# Nanobody edits against the bacterial methyltransferase RsmG

The target is ribosomal RNA small subunit methyltransferase G (RsmG) from Bacteria, an enzyme that methylates a guanine in 16S ribosomal RNA. The chain shown may be one domain of the full protein. The binder is a nanobody, a single antibody domain of 124 residues that meets its target mainly through three loops, CDR1 to CDR3. All structures and binding outcomes here are computed predictions, not laboratory measurements.

Target sequence: MSYLYTWSYIRERYPKLEMYLEELLKARKIFNLSGARNRDEFIKLIEESLAPLLIIKDWGDKNILDVGSGAGFPGIPLAIAEEDANFYLIDLSQKRCAFLNLVKSKLCLNNVDVFCGDIKDLKNNPQFIEAFDMVLSRAVSDMDYLKPMVFPLLKRGGSIVVFGKEGQGHFIKPGLVLLKEEKSL

Starting nanobody sequence: QVQLVESGGGLVQAGGSLRLSCAASRRDSSIYNMAWFRQAPGKEREFVAKILAVIGTTTYGDSVKGRFTISRDKGKNTVYLQMDSLKPEDTAVYYCAAQASDSISYSPAGFDYWGQGTQVTVSS

Both chains are numbered sequentially from their first residue, so the nanobody numbers do not follow an antibody scheme.

The site on the target combines strand residues (Asn63, Asn86, Tyr88, Val112, Asp113), a helical stretch (Gln127, Phe128) and nearby loops (Asp61, Asp84, Asn111, Asn125, Ala131, Phe132). It therefore offers aromatic surface, polar amides and negative charge close together. In the starting model, CDR2 of the nanobody supplies most contacts: Leu52, Val54 and Ile55 pack against the target, while Lys50, Thr57 and Thr59 hydrogen-bond to Gln127. Framework Lys74 forms a salt bridge with Asp61. In CDR3, Ser101 hydrogen-bonds to Asp113, and Tyr106 to Asn125 and Gln127.

Each design below is compared with the running best, which at first is the starting nanobody.

## 1. Isoleucine 55 to glutamine

This CDR2 edit is predicted to impair binding severely, and the running best stays unchanged. Ile55 of the nanobody packs on target residues Asn63, Tyr88, Phe128 and Phe132, and its backbone hydrogen-bonds to Asn63. With Gln55, the model finds no reliable placement for the binder. A likely reason is that a polar amide is a poor replacement for a greasy side chain among three aromatic rings.

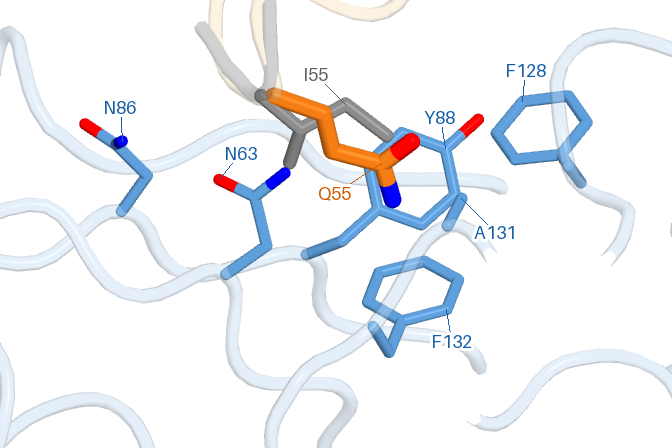
Isoleucine 55 to glutamine, laid onto the earlier design's pose, with the old side chain gray, the new one orange and target residues, including Tyr88, Phe128 and Phe132, blue. These views use one predicted model apiece and draw its polar contacts as dashes; some don't hold up in repeat predictions, and the text doesn't count them.

## 2. Threonine 57 to glycine

Far inferior by the score, this CDR2 edit is not carried forward. The side chain of Thr57 hydrogen-bonds to the backbone of target Gln127 and packs on Ala131, while its own backbone makes a second hydrogen bond to Gln127. Glycine has no side chain to make the first two contacts, which probably contributes to the loss. No dependable pose emerges for the variant.

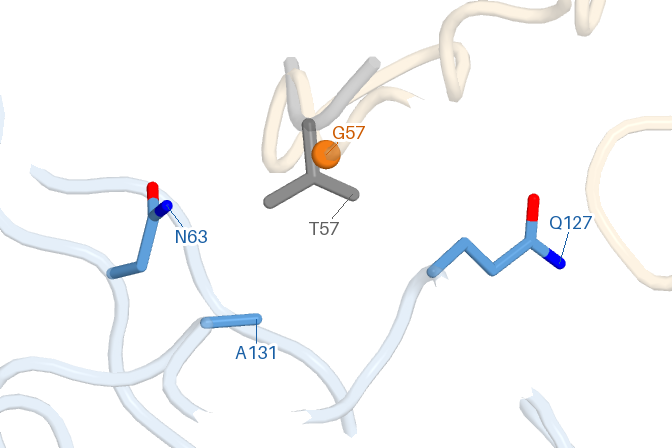
Threonine 57 to glycine, with target residues Asn63, Gln127 and Ala131.

## 3. Alanine 109 to glycine

Binding is predicted to be essentially unchanged by this CDR3 edit, and the running best is kept. Neither Ala109 nor Gly109 has a lasting contact with the target. Removing one methyl group here takes nothing from the interface, which fits the neutral result.

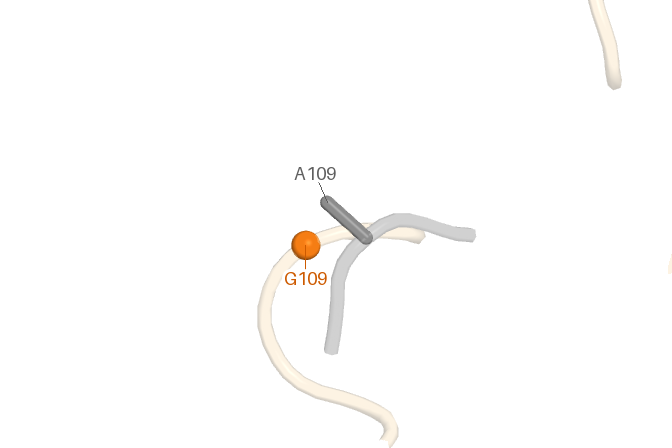
Alanine 109 to glycine, with no target residue close enough to be drawn.

## 4. Serine 101 to histidine

This CDR3 edit is predicted to improve binding, and His101 enters the running best. The new side chain does not account for the gain directly: Ser101 hydrogen-bonds to target Asp113, whereas His101 makes no consistent contact. Changes appear elsewhere instead. Nanobody Ile104 now packs on Phe128 and hydrogen-bonds through its backbone to Asn125, and Thr59 packs on Gln127. Two hydrogen bonds disappear, from Lys74 to the backbone of Asp84 and from Tyr106 to Gln127. The new contacts of Ile104 may outweigh these losses, but that remains an inference.

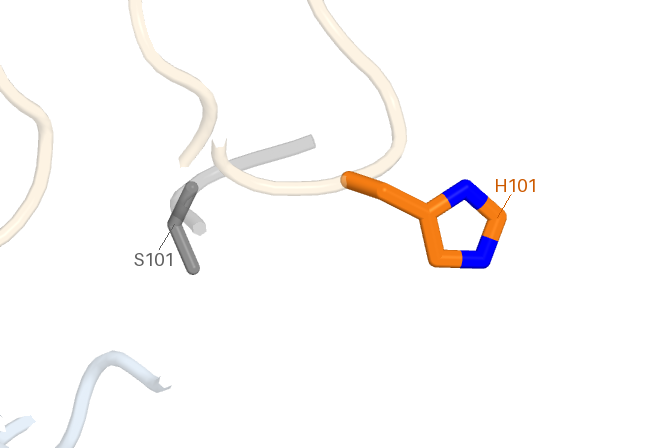
Serine 101 to histidine, with the old binder laid onto the new pose and no target residue close enough to be drawn.

## 5. Isoleucine 104 to valine

By the score this CDR3 edit is far inferior, so Ile104 remains. Ile104 packs on target residues Phe115, Asp121 and Phe128, and its backbone hydrogen-bonds to Asn125. Val104 packs only on Asn125. Both hydrogen bonds from Thr57 to Gln127 also vanish, although His101 gains one to Asp113. Valine is one carbon smaller, and probably fills this part of the site less well.

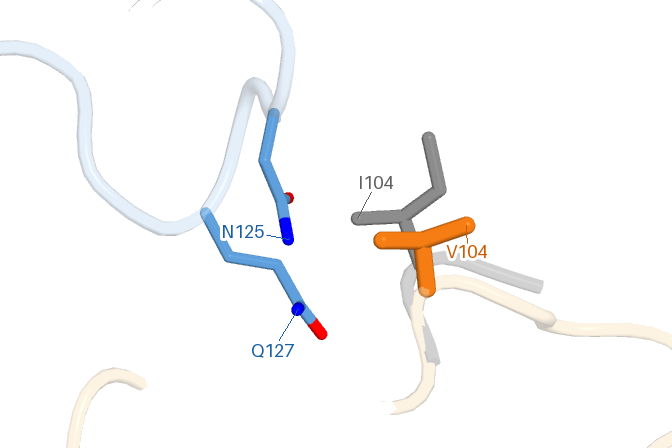
Isoleucine 104 to valine, with the old binder laid onto the new pose and target residues Asn125 and Gln127.

## 6. Leucine 52 to asparagine

This CDR2 edit is predicted to impair binding severely and is dropped. Leu52 of the nanobody packs on target Gln127 and Phe128. Asn52 is shorter and polar, so it is expected to pack poorly on the phenylalanine ring. The model gives no trustworthy position for this variant.

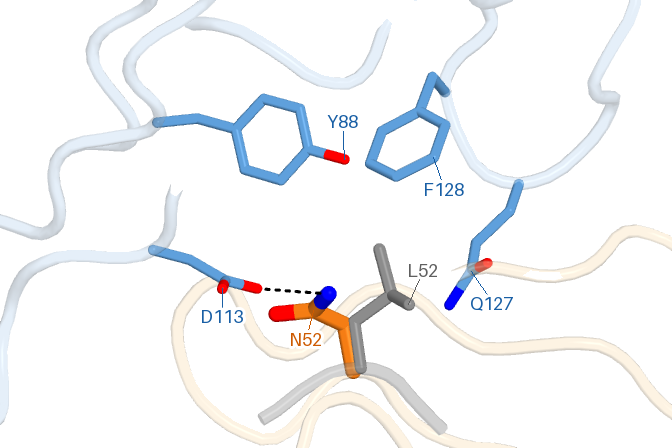
Leucine 52 to asparagine, with target residues Tyr88, Asp113, Gln127 and Phe128.

## 7. Isoleucine 104 to leucine

Leucine at CDR3 position 104 is superior by the score, and joins His101 in the running best. The listed contacts are the same before and after: packing on target Phe115, Asp121 and Phe128, plus the backbone hydrogen bond to Asn125. They therefore do not explain the gain. The two side chains are equal in size and differ only in branching, so a subtler difference in fit is possible.

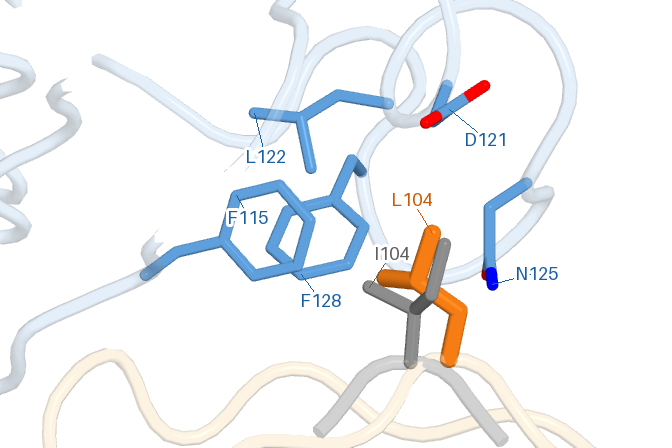
Isoleucine 104 to leucine, with target residues Phe115, Asp121, Leu122, Asn125 and Phe128.

## 8. Glycine 56 to arginine

This CDR2 edit is predicted to impair binding severely, and Gly56 stays. Gly56 has no lasting contact with the target, so no existing side-chain interaction is given up. With Arg56 the binder has no well-defined pose, and the contacts offer no explanation.

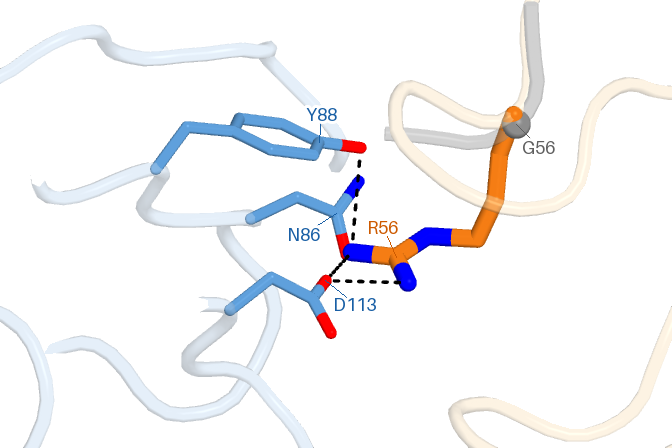
Glycine 56 to arginine, with target residues Asn86, Tyr88 and Asp113.

## 9. Isoleucine 31 to proline

The score hardly separates this CDR1 edit from the running best, which is retained. Ile31 of the nanobody lies at the margin of the interface, with only slight contact to target Asn110; Pro31 packs on target Lys104. His101 gains a hydrogen bond to Asp113, but the salt bridge from Lys74 to Asp61 is lost, as are the contacts of nanobody Asp102 with Tyr88. These gains and losses may roughly cancel.

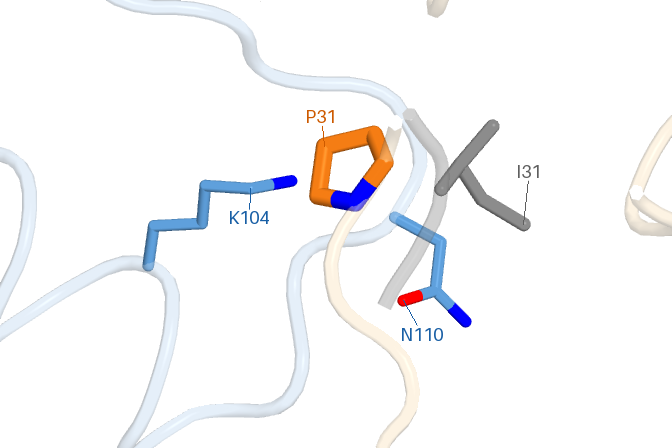
Isoleucine 31 to proline, with target residues Lys104 and Asn110.

## 10. Leucine 104 to phenylalanine

Phenylalanine at this CDR3 position is inferior by the score, and Leu104 is kept. Phe104 still packs on target Phe115, Asp121 and Phe128, and adds Leu122 and Asn125, but the backbone hydrogen bond to Asn125 is gone. The larger ring touches more residues without a predicted benefit, perhaps because its bulk disturbs that bond.

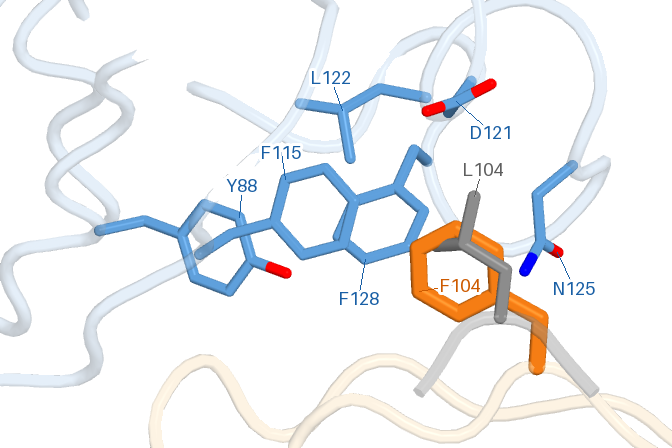
Leucine 104 to phenylalanine, with target residues Phe115, Leu122, Asn125 and Phe128 among those drawn.

## 11. Leucine 104 to asparagine

This edit is predicted to impair binding severely, leaving the running best as it was. Asn104 keeps its packing on target Phe115 but loses Asp121 and Phe128. Its side chain hydrogen-bonds to Asn125, in place of the backbone bond made by Leu104. One polar contact probably cannot repay the lost nonpolar packing.

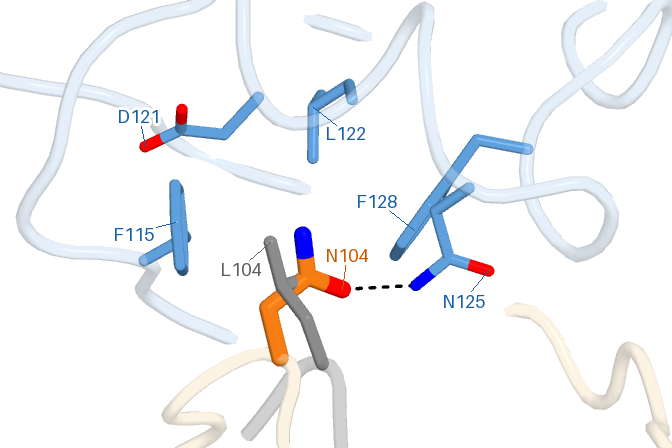
Leucine 104 to asparagine, with target residues Phe115, Asp121, Leu122, Asn125 and Phe128.

## 12. Serine 103 to proline

Proline at CDR3 position 103 is predicted to improve binding, and is carried forward with His101 and Leu104. Ser103 has no persistent contact with the target, whereas Pro103 packs on Phe115. Nearby, nanobody Asp102 loses its contacts with Tyr88 but is also no longer close to the like-charged Asp113. The nonpolar contact with Phe115 is a plausible source of the gain, perhaps helped by the eased repulsion.

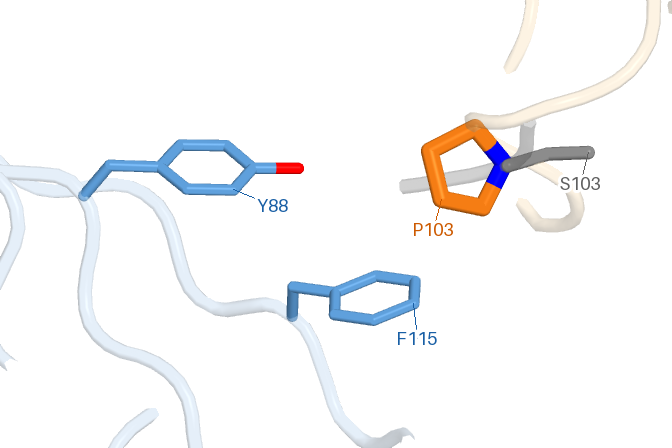
Serine 103 to proline, with target residues Tyr88 and Phe115.

## 13. Glycine 56 to arginine, with proline 103 present

In this background the edit is superior by the score, and Arg56 enters the running best. Gly56 makes no lasting contact, while Arg56 forms a salt bridge with target Asp61, a pairing of opposite charges that likely helps. The same edit fared very differently in design 8, where residue 103 was still serine. Its predicted value therefore depends on context, though the contacts do not show how Pro103 makes the difference.

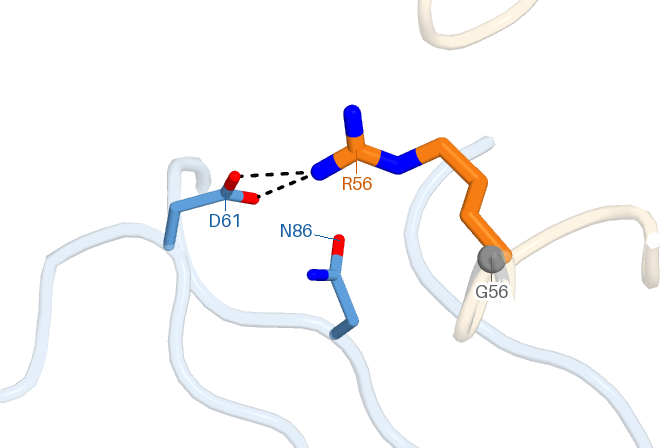
Glycine 56 to arginine, with target residues Asp61 and Asn86.

## 14. Leucine 104 to threonine

Far inferior by the score, this edit is rejected. In the current running best, Leu104 packs on target Phe115, Asp121 and Asn125, and its backbone hydrogen-bonds to Asn125. Thr104 is smaller and carries a polar hydroxyl, so it is probably a weaker partner for this surface. No reliable pose is found.

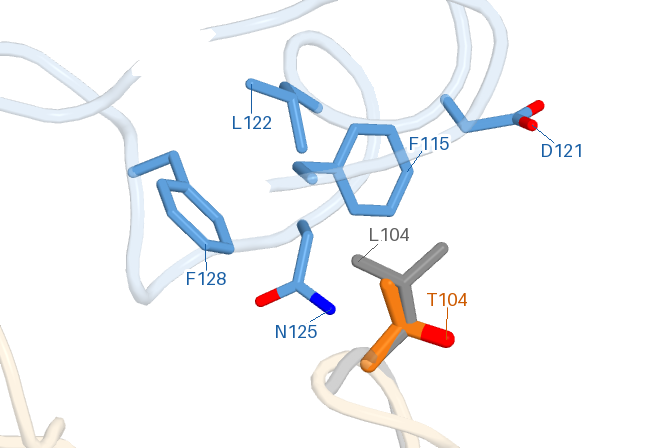
Leucine 104 to threonine, laid onto the earlier design's pose, with target residues Phe115, Asp121, Leu122, Asn125 and Phe128.

## 15. Leucine 52 to isoleucine

This conservative CDR2 edit is predicted to impair binding, and Leu52 stays. Ile52 still packs on target Gln127 but no longer on Phe128, and Tyr106 loses its hydrogen bond to the backbone of Gln127. The two side chains are equally nonpolar, so shape rather than polarity is the likelier cause.

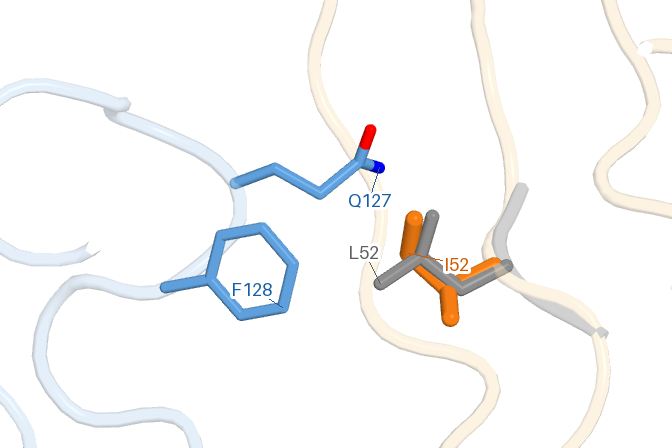
Leucine 52 to isoleucine, with target residues Gln127 and Phe128.

## 16. Leucine 52 to phenylalanine

Phenylalanine at position 52 is also inferior by the score and is not adopted. Phe52 keeps the packing on target Gln127 and Phe128 and adds Tyr88, while Leu104 loses its contact with Asp121. The local contacts grow, so they do not explain the result; the larger ring may simply fit less well.

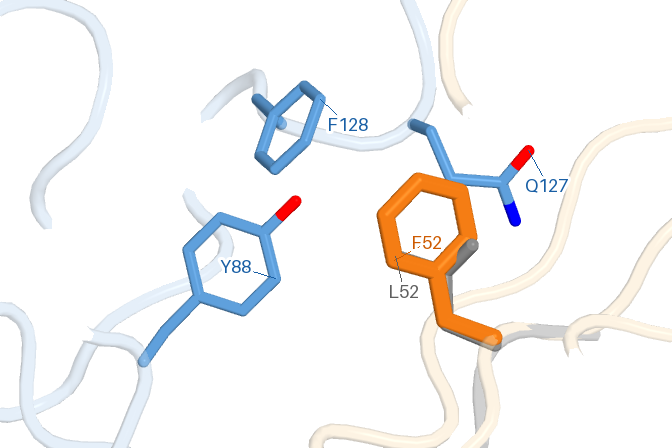
Leucine 52 to phenylalanine, with target residues Tyr88, Gln127 and Phe128.

## 17. Leucine 104 to tyrosine

This edit is predicted to impair binding severely, and Leu104 remains. Tyr104 brings both a bulky ring and a hydroxyl to the surface around target Phe115, Asp121 and Asn125. Either could be unfavorable there, and the variant has no dependable pose from which to tell.

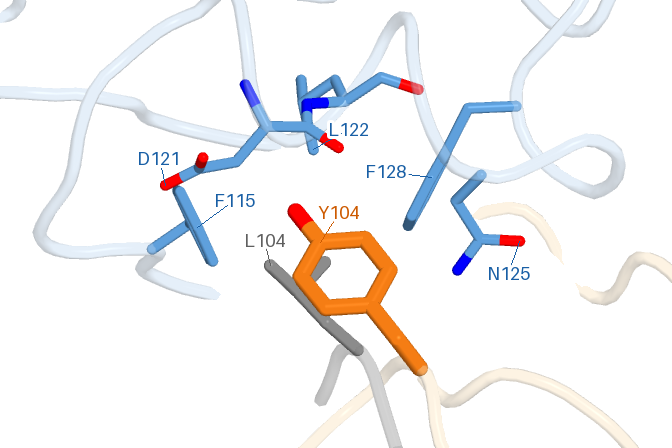
Leucine 104 to tyrosine, with target residues Phe115, Asp121, Leu122, Asn125 and Phe128.

## The overall best design

The best design is the one reached with design 13. It carries Arg56, His101, Pro103 and Leu104, and is predicted to bind far better than the starting nanobody, with a confidently modelled interface.

Final nanobody sequence: QVQLVESGGGLVQAGGSLRLSCAASRRDSSIYNMAWFRQAPGKEREFVAKILAVIRTTTYGDSVKGRFTISRDKGKNTVYLQMDSLKPEDTAVYYCAAQAHDPLSYSPAGFDYWGQGTQVTVSS

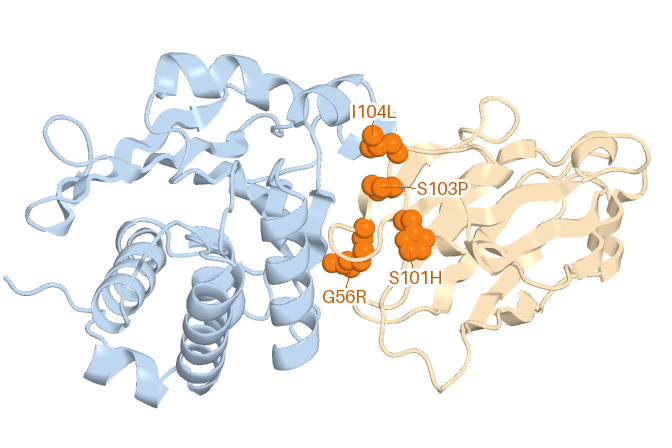
The whole final complex, with the target pale blue, the binder pale orange and the side chains that differ from the start shown as orange spheres.

## What this target wants from a binder

The predictions favor a nonpolar core in CDR2. Position 55 calls for a greasy side chain facing Tyr88, Phe128 and Phe132 of the target; glutamine there is strongly disfavored. Position 52 favors leucine specifically: asparagine is far worse, and even isoleucine and phenylalanine lose ground. Thr57 is best kept, since glycine gives up its side-chain contacts with Gln127 and Ala131.

In CDR3, position 104 is equally selective. Leucine outranks isoleucine, while valine, phenylalanine, asparagine, threonine and tyrosine all fall behind the running best of their time. The pattern suggests a nonpolar side chain of medium size, neither trimmed, enlarged nor made polar. Proline at 103 adds nonpolar contact with Phe115. Histidine at 101 is favored over serine, for reasons the contacts leave unclear.

Positive charge suits the edge near Asp61, where Lys74 and Arg56 both form salt bridges in the final model. Arginine at 56 comes with a caution: it is favored only in the background containing Pro103, so it merits retesting whenever CDR3 changes. Positions 31 and 109 appear tolerant of the single edits tried. Lys50, Val54, Thr59, Lys74 and Tyr106 also contact the target, but none was varied, so their importance is inferred from the model alone.